# Reading a Nanobody Interface on a Helical Repeat Protein

## The target and its site

The target is a tetratricopeptide repeat protein from Herbaspirillum, and the sequence shown may be one domain of it. Proteins of this family are built from stacked pairs of helices and often serve as docking surfaces for other proteins.

Target sequence: MTPIHFGIRQFISSTFKTVTRVYRSRLQPKAQGINEPADIIEGKSVIDLSVTPLHGVENGEGMMENRTAEQWHNFALYLINQNDFENACQAFSCAISLAPSSHIYQNNYGQALDEIKKYEQALAAFDRSISLCPNYFHPWNNKAMTLVRMGRLSEAIRVYQKMADWDW

The binder is a nanobody, a single antibody domain that usually makes its contacts through three loops, CDR1, CDR2 and CDR3.

Starting nanobody: EVQLLESGGGLVQPGGSLRLSCAASGRTSSILSMAWFRQAPGKERELVSEINRDGSTHYADSVKGRFTISRDNSKNTLYLQMNSLKPEDTAVYYCNAVSLEDDDFVEYWGQGTLVTVSS

The predicted pose of the binder on its target:
Amino acid sequence: MTPIHFGIRQFISSTFKTVTRVYRSRLQPKAQGINEPADIIEGKSVIDLSVTPLHGVENGEGMMENRTAEQWHNFALYLINQNDFENACQAFSCAISLAPSSHIYQNNYGQALDEIKKYEQALAAFDRSISLCPNYFHPWNNKAMTLVRMGRLSEAIRVYQKMADWDW
Amino acid sequence: EVQLLESGGGLVQPGGSLRLSCAASGRTSSILSMAWFRQAPGKERELVSEINRDGSTHYADSVKGRFTISRDNSKNTLYLQMNSLKPEDTAVYYCNAVSLEDDDFVEYWGQGTLVTVSS
């Protein structure tokens, strides 16, 4: 990690602790378990694992032609677990085409895109997630982290400032 | 501490050019990035362009191909070359810097310089 990236991570960690403290004070403890400060410090993106793969994903014979949005999303999560981020992005795209109003799918799609360094597409997915559900914390944080990775520090700061001002 | 002073704004006709400057003074060695923002009347302040310490740049879609951000580190001066100006570029342009000071990020803003593109 370069000195510039280290300084950026310290800023994000400090601002994130403030935003996380406000966020946690307004929400129940189970919501706090979704996002860890240590992940931000280490520069990790956090995929929302509140939807886990179903057993049908591994036994998806006969279901491929008629997969539901949830089945596509679970298949994408399985592919994430196999470190197959390219195919996971395709599976997320299929889930989104069938359920375009899912803020969770958009967030997870954005995180998969970030993993394969398709940062502009990741930002678009996070913005869609925020538009669908502004009270959903993850895409705000993930957008800021992607902007940091792209070297767009002033924009990342504005995202965290909006998070700090948001009525959680 | 960092102080930012913008200059180079003015009145220009459509299709014209302007070069904005932002002189940074004070504790400039800790600056991580510098940027130009603009605010048109009745609009929210928006990013125009940003340049990082490593020289990497980013441009808003509305200005790509027309505006060029650059920095002269020996003079601690940020520039914005604005070509092919349009009436929609009319705004107050603000210089912004982000620095690392005593393990805290600190954001600095200039006072702004007005650019008017006559229709």
């Amino acid at each position: 990690m370069t000195p510039i990236h280290f300084g950026i991570r310290q800023f994000i960690s400090s601002t994130f602790k403030t935003v996380t403290r406000v966020y946690r004070s307004r929400l129940q403890p189970k919501a706090q378990g979704i996002n860890e400060p240590a992940d931000i410090i280490e520069g990790k993106s956090v995929i929302d694992l509140s939807v886990t793969p179903l057993h049908g994903v591994e036994n998806g014979e006969g279901m491929m032609e008629n997969r539901t949005a949830e089945q596509w999303h679970n298949f994408a999560l399985y592919l994430i677990n196999q470190n197959d981020f390219e195919n996971a992005c395709q599976a997320f795209s299929c889930a989104i085409s069938l359920a375009p109003s899912s803020h969770i799918y958009q967030n997870n799609y954005g995180q998969a895109l970030d993993e394969i360094k398709k940062y502009e597409q990741a930002l678009a997915a996070f913005d869609r997630s925020i538009s669908l559900c502004p009270n959903y914390f993850h895409p705000w944080n993930n957008k800021a982290m992607t902007l940091v990775r792209m070297g767009r520090l002033s924009e990342a700061i504005r995202v965290y400032q909006k998070m700090a001002d948001w009525d959680w | 501490e960092v102080q930012l002073l913008e200059s180079g704004g003015g009145l220009v006709q459509p299709g014209g050019s302007l070069r904005l400057s932002c002189a940074a003074s004070g504790r400039t060695s800790s600056i991580l990035s510098m940027a130009w923002f603009r605010q048109a009347p009745g609009k929210e302040r928006e990013l125009v362009s940003e340049i990082n310490r490593d020289g990497s740049t980013h441009y808003a879609d509305s200005v790509k191909g027309r505006f060029t951000i650059s920095r002269d580190n020996s003079k601690n001066t940020l520039y914005l070359q604005m070509n092919s100006l349009k009436p929609e570029d009319t705004a107050v342009y603000y210089c912004n810097a982000v620095s690392l000071e005593d393990d805290d990020f600190v954001e600095y803003w200039g006072q702004g310089t007005l650019v008017t593109v006559s229709s």

Residues are numbered sequentially along each chain, not by an antibody scheme. Structures and effects alike are computed, not measured: each effect comes from comparing how a structure prediction model scores the interfaces.

The site brings together two stretches of the target. One is a helix near the start of the chain, with Phe16, Val19, Thr20, Tyr23 and Arg24. The other lies near the end, where Met150, Gly151, Arg152, Leu153, Ser154, Glu155, Ile157 and Arg158 span a loop and the helices beside it. The site therefore offers greasy patches, positive charges and exposed backbone. The starting nanobody has no reliably predicted placement on it, so its contacts cannot be read at first.

## CDR3, around position 105

The first mutant carries D103P + F105I, both in CDR3. It is predicted to impair binding, so the starting nanobody remains the best design so far. Neither the old residues nor the new ones have a trustworthy placement, so the contacts cannot explain the drop.

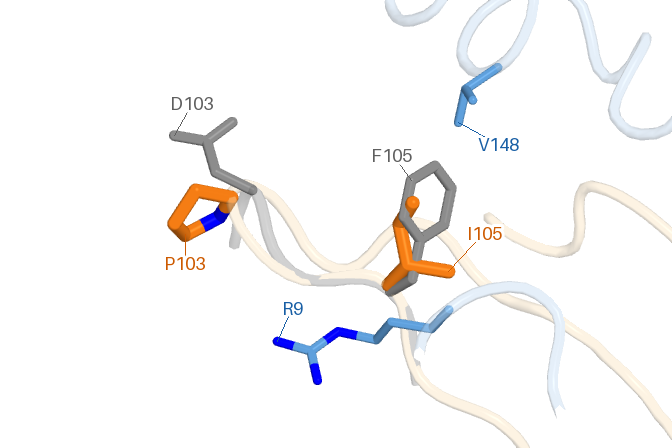
F105I + D103P near target residues Arg9 and Val148, with the old side chains gray, the new ones orange and the target's residues blue. The close-ups each come from a single predicted structure, whose polar contacts are dashed; the text counts only contacts that most of the models share.

The next mutant has a single replacement, F105L, which exchanges an aromatic ring for a smaller greasy side chain. It scores below the best design so far, which stays unchanged. Again there is no dependable pose before or after, and the cause stays open.

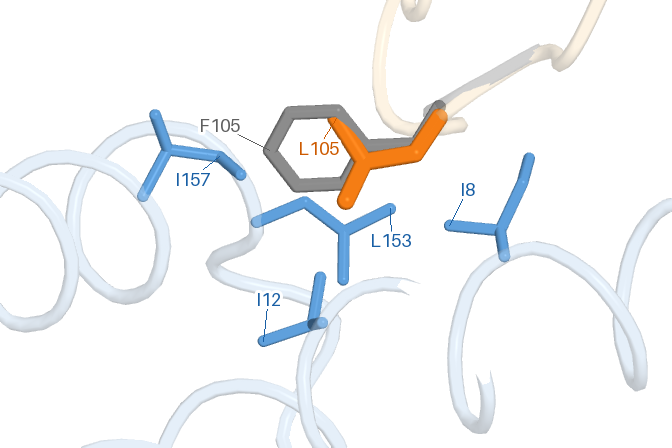
F105L near target residues Ile8, Ile12, Leu153 and Ile157.

H58N + F105L pairs the same CDR3 replacement with one in CDR2. This mutant, too, is predicted to impair binding and is set aside. Since F105L alone also scores lower, the result does not show what H58N contributes, and no reliable contacts help.

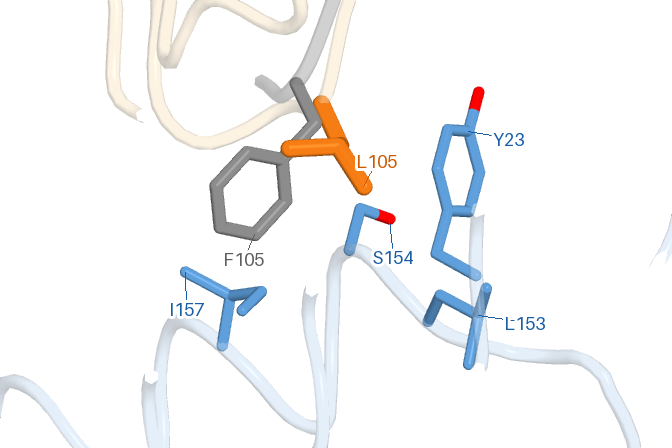
F105L, from the mutant that also carries H58N, near target residues Tyr23, Leu153, Ser154 and Ile157.

## CDR3, positions 100 and 104

L100E + D104E puts a glutamate at two CDR3 positions. One replaces a greasy leucine; the other lengthens a side chain that is already acidic. The mutant is predicted to improve binding by a large margin and becomes the best design so far. There is now a pose to read: the binder's Glu100 lies against Phe16 and forms a salt bridge with Arg24 of the target, while Glu104 forms one with Arg9. Opposite charges probably help here, though the two replacements cannot be credited separately.

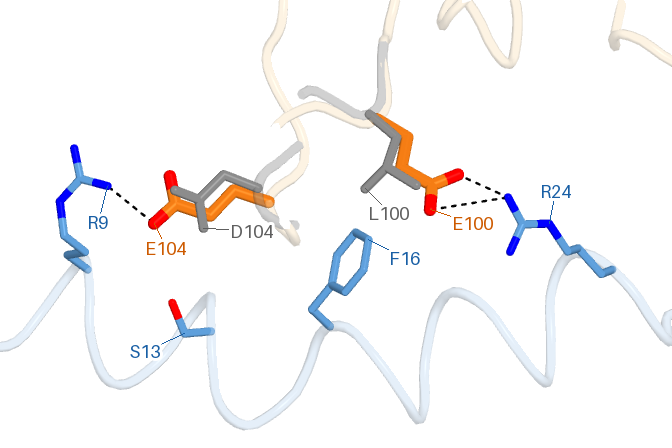
L100E + D104E near target residues Arg9, Ser13, Phe16 and Arg24.

## CDR2 and CDR3 together

D54E + S56G + F105L combines two CDR2 replacements with the leucine at position 105. It scores above the best design so far, and all three are carried forward. The listed contacts do not explain why. Asp54 gives up a salt bridge with Arg26 and Ser56 a hydrogen bond to the same residue, with nothing steady in their place. Phe105 rests on Phe16, Val19 and Ile157, whereas Leu105 makes only light contact with Phe16, Val19 and Thr20. Hydrogen bonds from Asn52 to the backbone of Gly151 and from Glu107 to Gln161 disappear too. The whole pose shifts, so the gain may lie in the new arrangement rather than in any one contact.

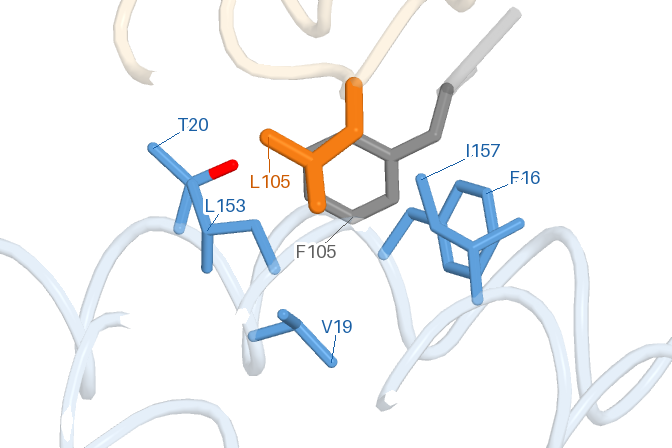
F105L, from the mutant that also carries D54E and S56G, near target residues Phe16, Val19, Thr20, Leu153 and Ile157.

## CDR1, facing Leu153 and Ser154

S33W replaces a small polar residue of CDR1 with the largest aromatic one. Binding is predicted to be strongly impaired, and the replacement is dropped. Ser33 only grazes Leu153 and Ser154 of the target, and with Trp33 the model no longer finds a convincing placement. Tryptophan is probably too bulky for this close spot.

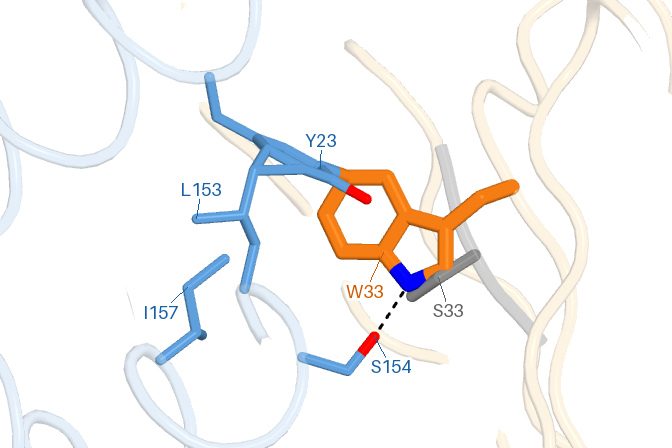
S33W near target residues Tyr23, Leu153, Ser154 and Ile157.

L32H + A35G changes two more positions in this region. The mutant scores below the best design so far, which is kept. Leu32 sits snugly against Tyr23 and Leu153, but His32 has only a slight touch on Leu153. Ala35 loses its faint contact with Ser154, and the binder's Phe37 no longer rests on Arg158. Histidine is more polar than leucine, which may suit this greasy patch less well, but the pair is not separated.

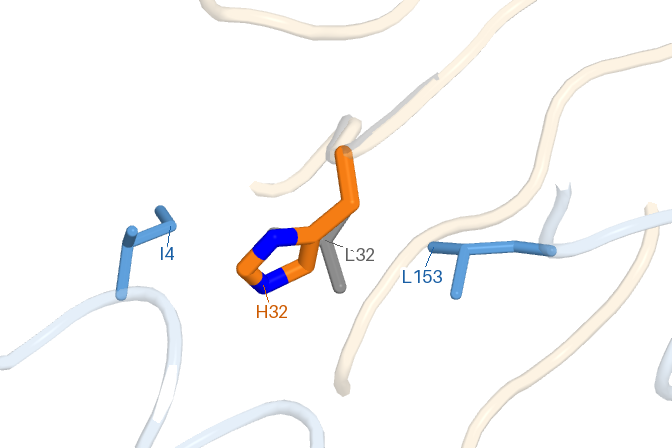
L32H, from the mutant that also carries A35G, near target residues Ile4 and Leu153.

## CDR2, position 50

E50Y swaps a CDR2 acid for an uncharged aromatic residue. It scores far below the best design so far and is not kept. Glu50 lies against Arg152 and Ser154, and its side chain hydrogen-bonds to Ser154 and to the backbone of Leu153 and Ser154. It also sits near Glu155, whose like charge should repel it. With Tyr50 there is no confident placement. Tyrosine probably cannot replace the acid's set of hydrogen bonds, and removing the repulsion does not make up for that.

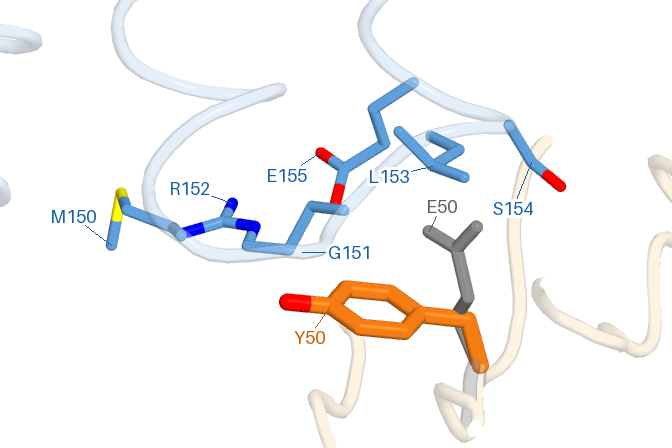
E50Y near target residues Met150, Gly151, Arg152, Leu153, Ser154 and Glu155.

## CDR3, from 100 to 106

V106A trims a greasy CDR3 side chain. The mutant is predicted to improve binding, and Ala106 joins the best design so far. Neither valine nor alanine holds a steady contact with the target. What appears instead is a hydrogen bond from the backbone of the neighboring Glu101 to Arg24, so the effect is probably indirect.

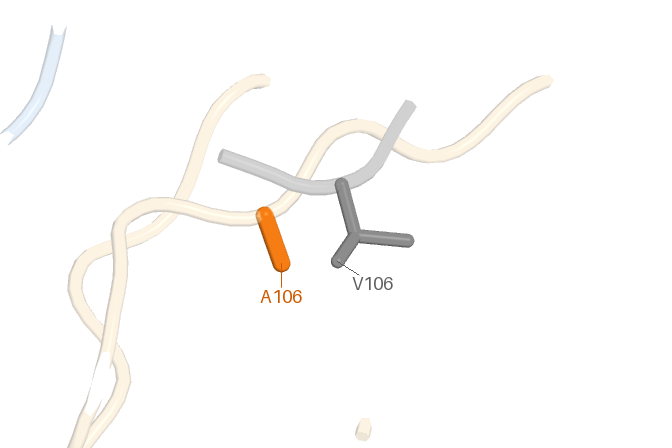
V106A, with no target residue close enough to be drawn.

E100L + L105F restores the starting residues at two positions. The mutant scores far below the best design so far and goes no further. Glu100 loses its salt bridge with Arg24, leaving Leu100 with light touches on Thr20 and Arg24. Leu105 nestles against Val19, Thr20 and Tyr23 and hydrogen-bonds to Thr20 through its backbone; Phe105 keeps only Val19 and Tyr23. The Glu101 bond to Arg24 also goes. New links, Asn96 to Ser154 and Asp103 to Arg24, do not compensate. Leucine cannot pair with arginine's charge, which may be part of the cost.

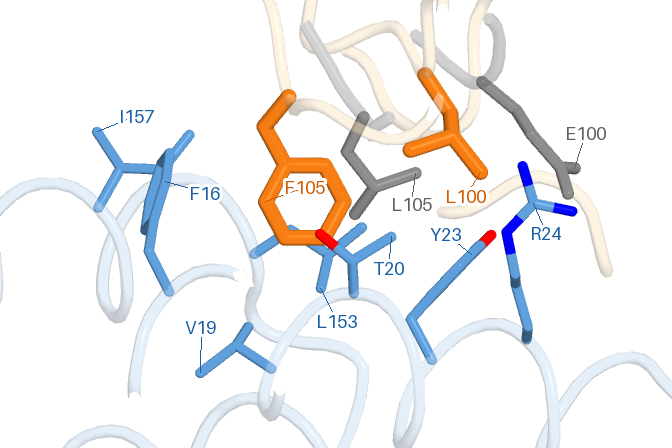
L105F + E100L near target residues Phe16, Val19, Thr20, Tyr23, Arg24, Leu153 and Ile157.

L105W tests position 105 alone with a much larger ring. It is predicted to impair binding, and Leu105 stays. Trp105 actually reaches more of the target: Val19, Thr20, Val148, Leu153, Ala156 and Ile157, plus a hydrogen bond to Thr20. Asn96 and Asp103 again gain links to Ser154 and Arg24. Yet Tyr23 is lost, as are Val98's contact with Ser154, Glu101's backbone bond to Arg24 and Glu107's contact with Phe16. The bulky ring probably disturbs its neighbors.

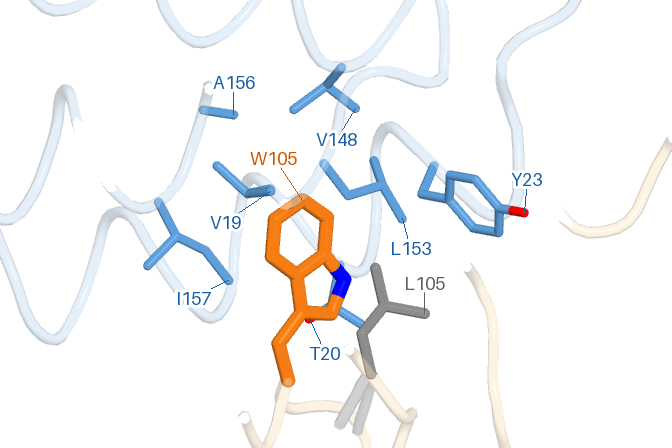
L105W near target residues Val19, Thr20, Tyr23, Val148, Leu153, Ala156 and Ile157.

## CDR2, positions 52 and 58

N52H + H58N alters two CDR2 residues that both touch the target. Binding is predicted to be greatly impaired, and both replacements are discarded. Asn52 hydrogen-bonds to the backbone of Met150 and lies on Gly151; His58 hydrogen-bonds to Arg152 and rests against it. Neither new residue has a reliable placement. The new side chains differ in size and shape, so they may not keep these bonds, but the shares of the two are unknown.

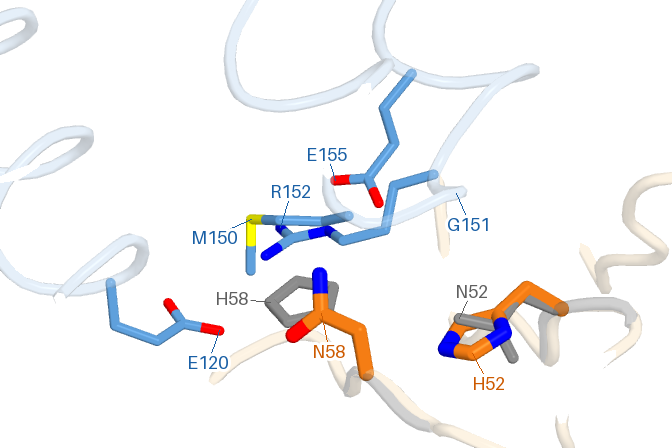
N52H + H58N near target residues Glu120, Met150, Gly151, Arg152 and Glu155.

## CDR2 and CDR3, revisited

D102E + L105D keeps one acid while lengthening it, and puts a new acid at position 105. The mutant scores far below the best design so far, which is unchanged. Asp102 meets Arg24 through its backbone, and Leu105 has the greasy contacts already described; neither replacement is confidently placed. A charged aspartate probably fits poorly against Val19 and Tyr23, although D102E may contribute.

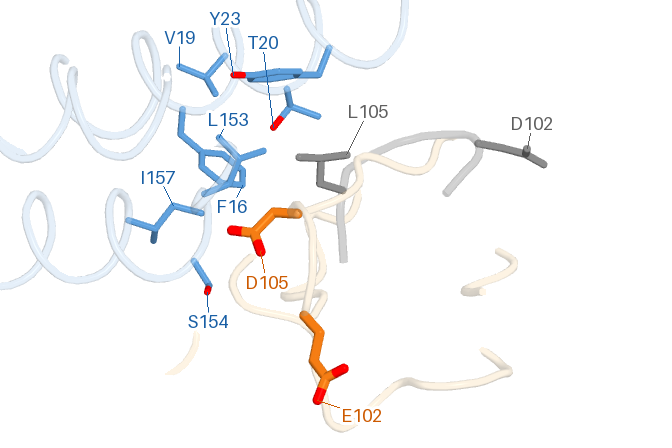
L105D + D102E near target residues Phe16, Val19, Thr20, Tyr23, Leu153, Ser154 and Ile157.

N52Y + E100W + L105V spans both loops. It is predicted to impair binding severely and is rejected. The old residues supply the Met150 backbone bond, the Arg24 salt bridge and the contacts around Thr20, while the new ones have no dependable pose. Losing Glu100's charge is a likely cost, but the three effects cannot be divided.

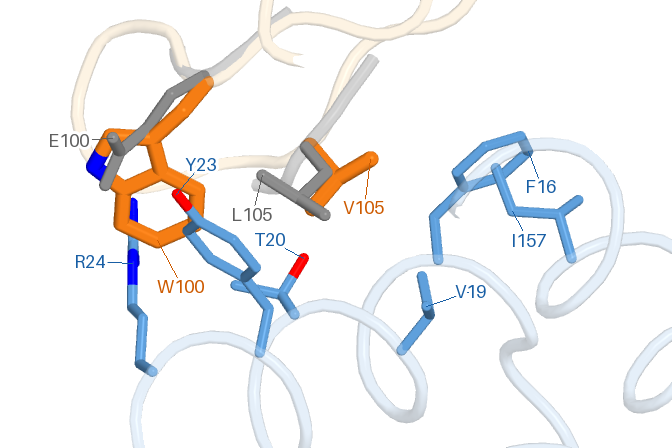
L105V + E100W, from the mutant that also carries N52Y, near target residues Phe16, Val19, Thr20, Tyr23, Arg24 and Ile157.

E50G + N52P + E104N removes two acids and an asparagine. This mutant also scores far below the best design so far. Gly50 has no steady contact, and Pro52 still lies on Gly151 but without the bond to Met150. Glu104 rests on Phe16 and Lys17, whereas Asn104 merely brushes Thr18, Arg21 and Val22. The pose shifts, and Leu32's contact with Tyr23 and the links from Glu100 and Glu101 to Arg24 vanish. Glycine has no side chain with which to replace Glu50's bonds, a probable part of the loss.

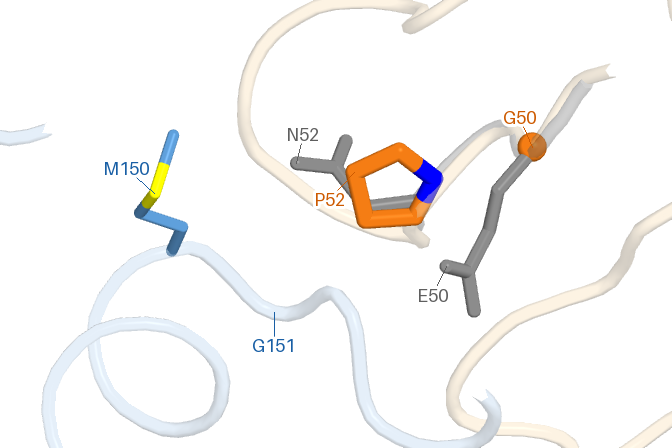
E50G + N52P, from the mutant that also carries E104N, near target residues Met150 and Gly151.

E50Y + H58K + L105V again touches both loops. Binding is predicted to be strongly impaired, so none of the three is retained. No new residue is placed with confidence, and the contacts of Glu50, His58 and Leu105 can no longer be counted on. E50Y alone is already very unfavorable; besides, Lys58 would bring a positive charge toward Arg152, which may add to the problem.

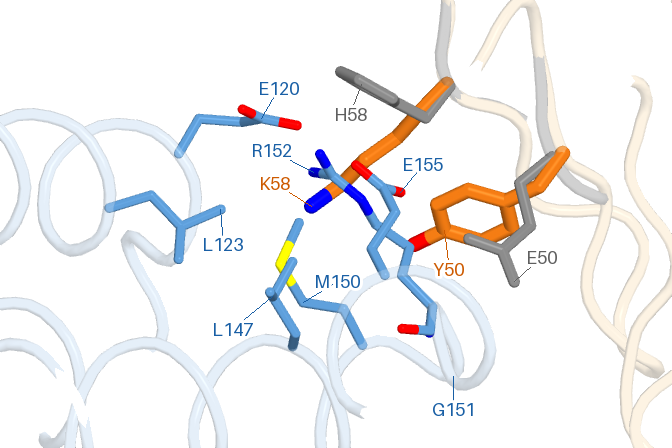
E50Y + H58K, from the mutant that also carries L105V, near target residues Glu120, Leu123, Leu147, Met150, Gly151, Arg152 and Glu155.

L105R places a long, positively charged side chain at position 105. It scores far below the best design so far, and Leu105 remains. Leucine's contacts with Val19, Thr20 and Tyr23 give way to a pose that cannot be trusted. A charged group is probably a poor match for this largely greasy patch.

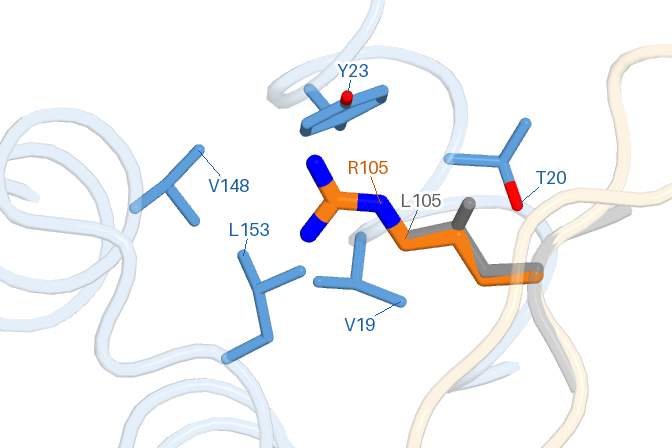
L105R near target residues Val19, Thr20, Tyr23, Val148 and Leu153.

## The whole interface

The overall best is the design that carries L100E, D104E, D54E, S56G, F105L and V106A. It scores far above the starting nanobody, and its predicted interface is held with moderate confidence.

Final nanobody: EVQLLESGGGLVQPGGSLRLSCAASGRTSSILSMAWFRQAPGKERELVSEINREGGTHYADSVKGRFTISRDNSKNTLYLQMNSLKPEDTAVYYCNAVSEEDDELAEYWGQGTLVTVSS

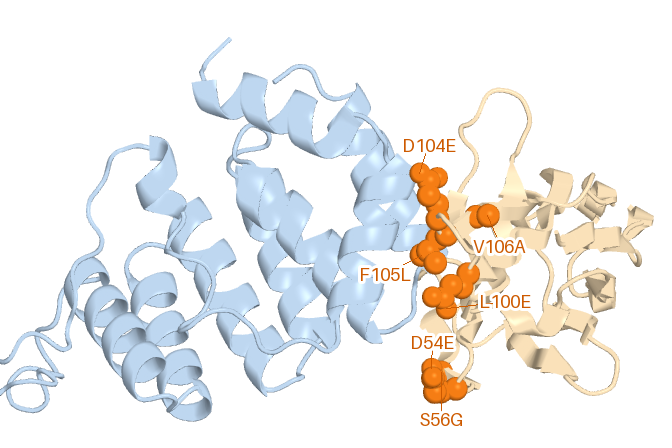
The whole final complex, with the target pale blue, the binder pale orange and the side chains that differ from the start shown as orange spheres.

## What this target wants from a binder

The predictions favor a CDR3 that is acidic at its edges and greasy at position 105. Glu100 faces Arg24, and both mutants that remove it score far lower, though always with other replacements present. Glu104 arrives alongside Glu100, so its own share is unclear.

At position 105, leucine suits the patch formed by Val19, Thr20 and Tyr23. In the later designs, tryptophan alone is worse and arginine alone far worse; aspartate, valine and phenylalanine fail only in company. The preference depends on context, since leucine scores below phenylalanine in the starting nanobody. At position 106, small alanine is favored over valine.

In CDR2, the predictions favor keeping Glu50, whose hydrogen bonds appear to outweigh its closeness to Glu155. Asn52 and His58 make useful-looking contacts with Met150, Gly151 and Arg152, but they are changed only in combinations, so their individual importance is unproven. The same caution applies to D54E and S56G.

In CDR1, a small residue at position 33 is favored over tryptophan, and greasy Leu32 looks worth keeping, with less certainty. Overall, the predictions advise against bulk at position 33, charge at position 105 and loss of the acid at position 50. Whether any of these designs truly binds remains unknown until it is tested.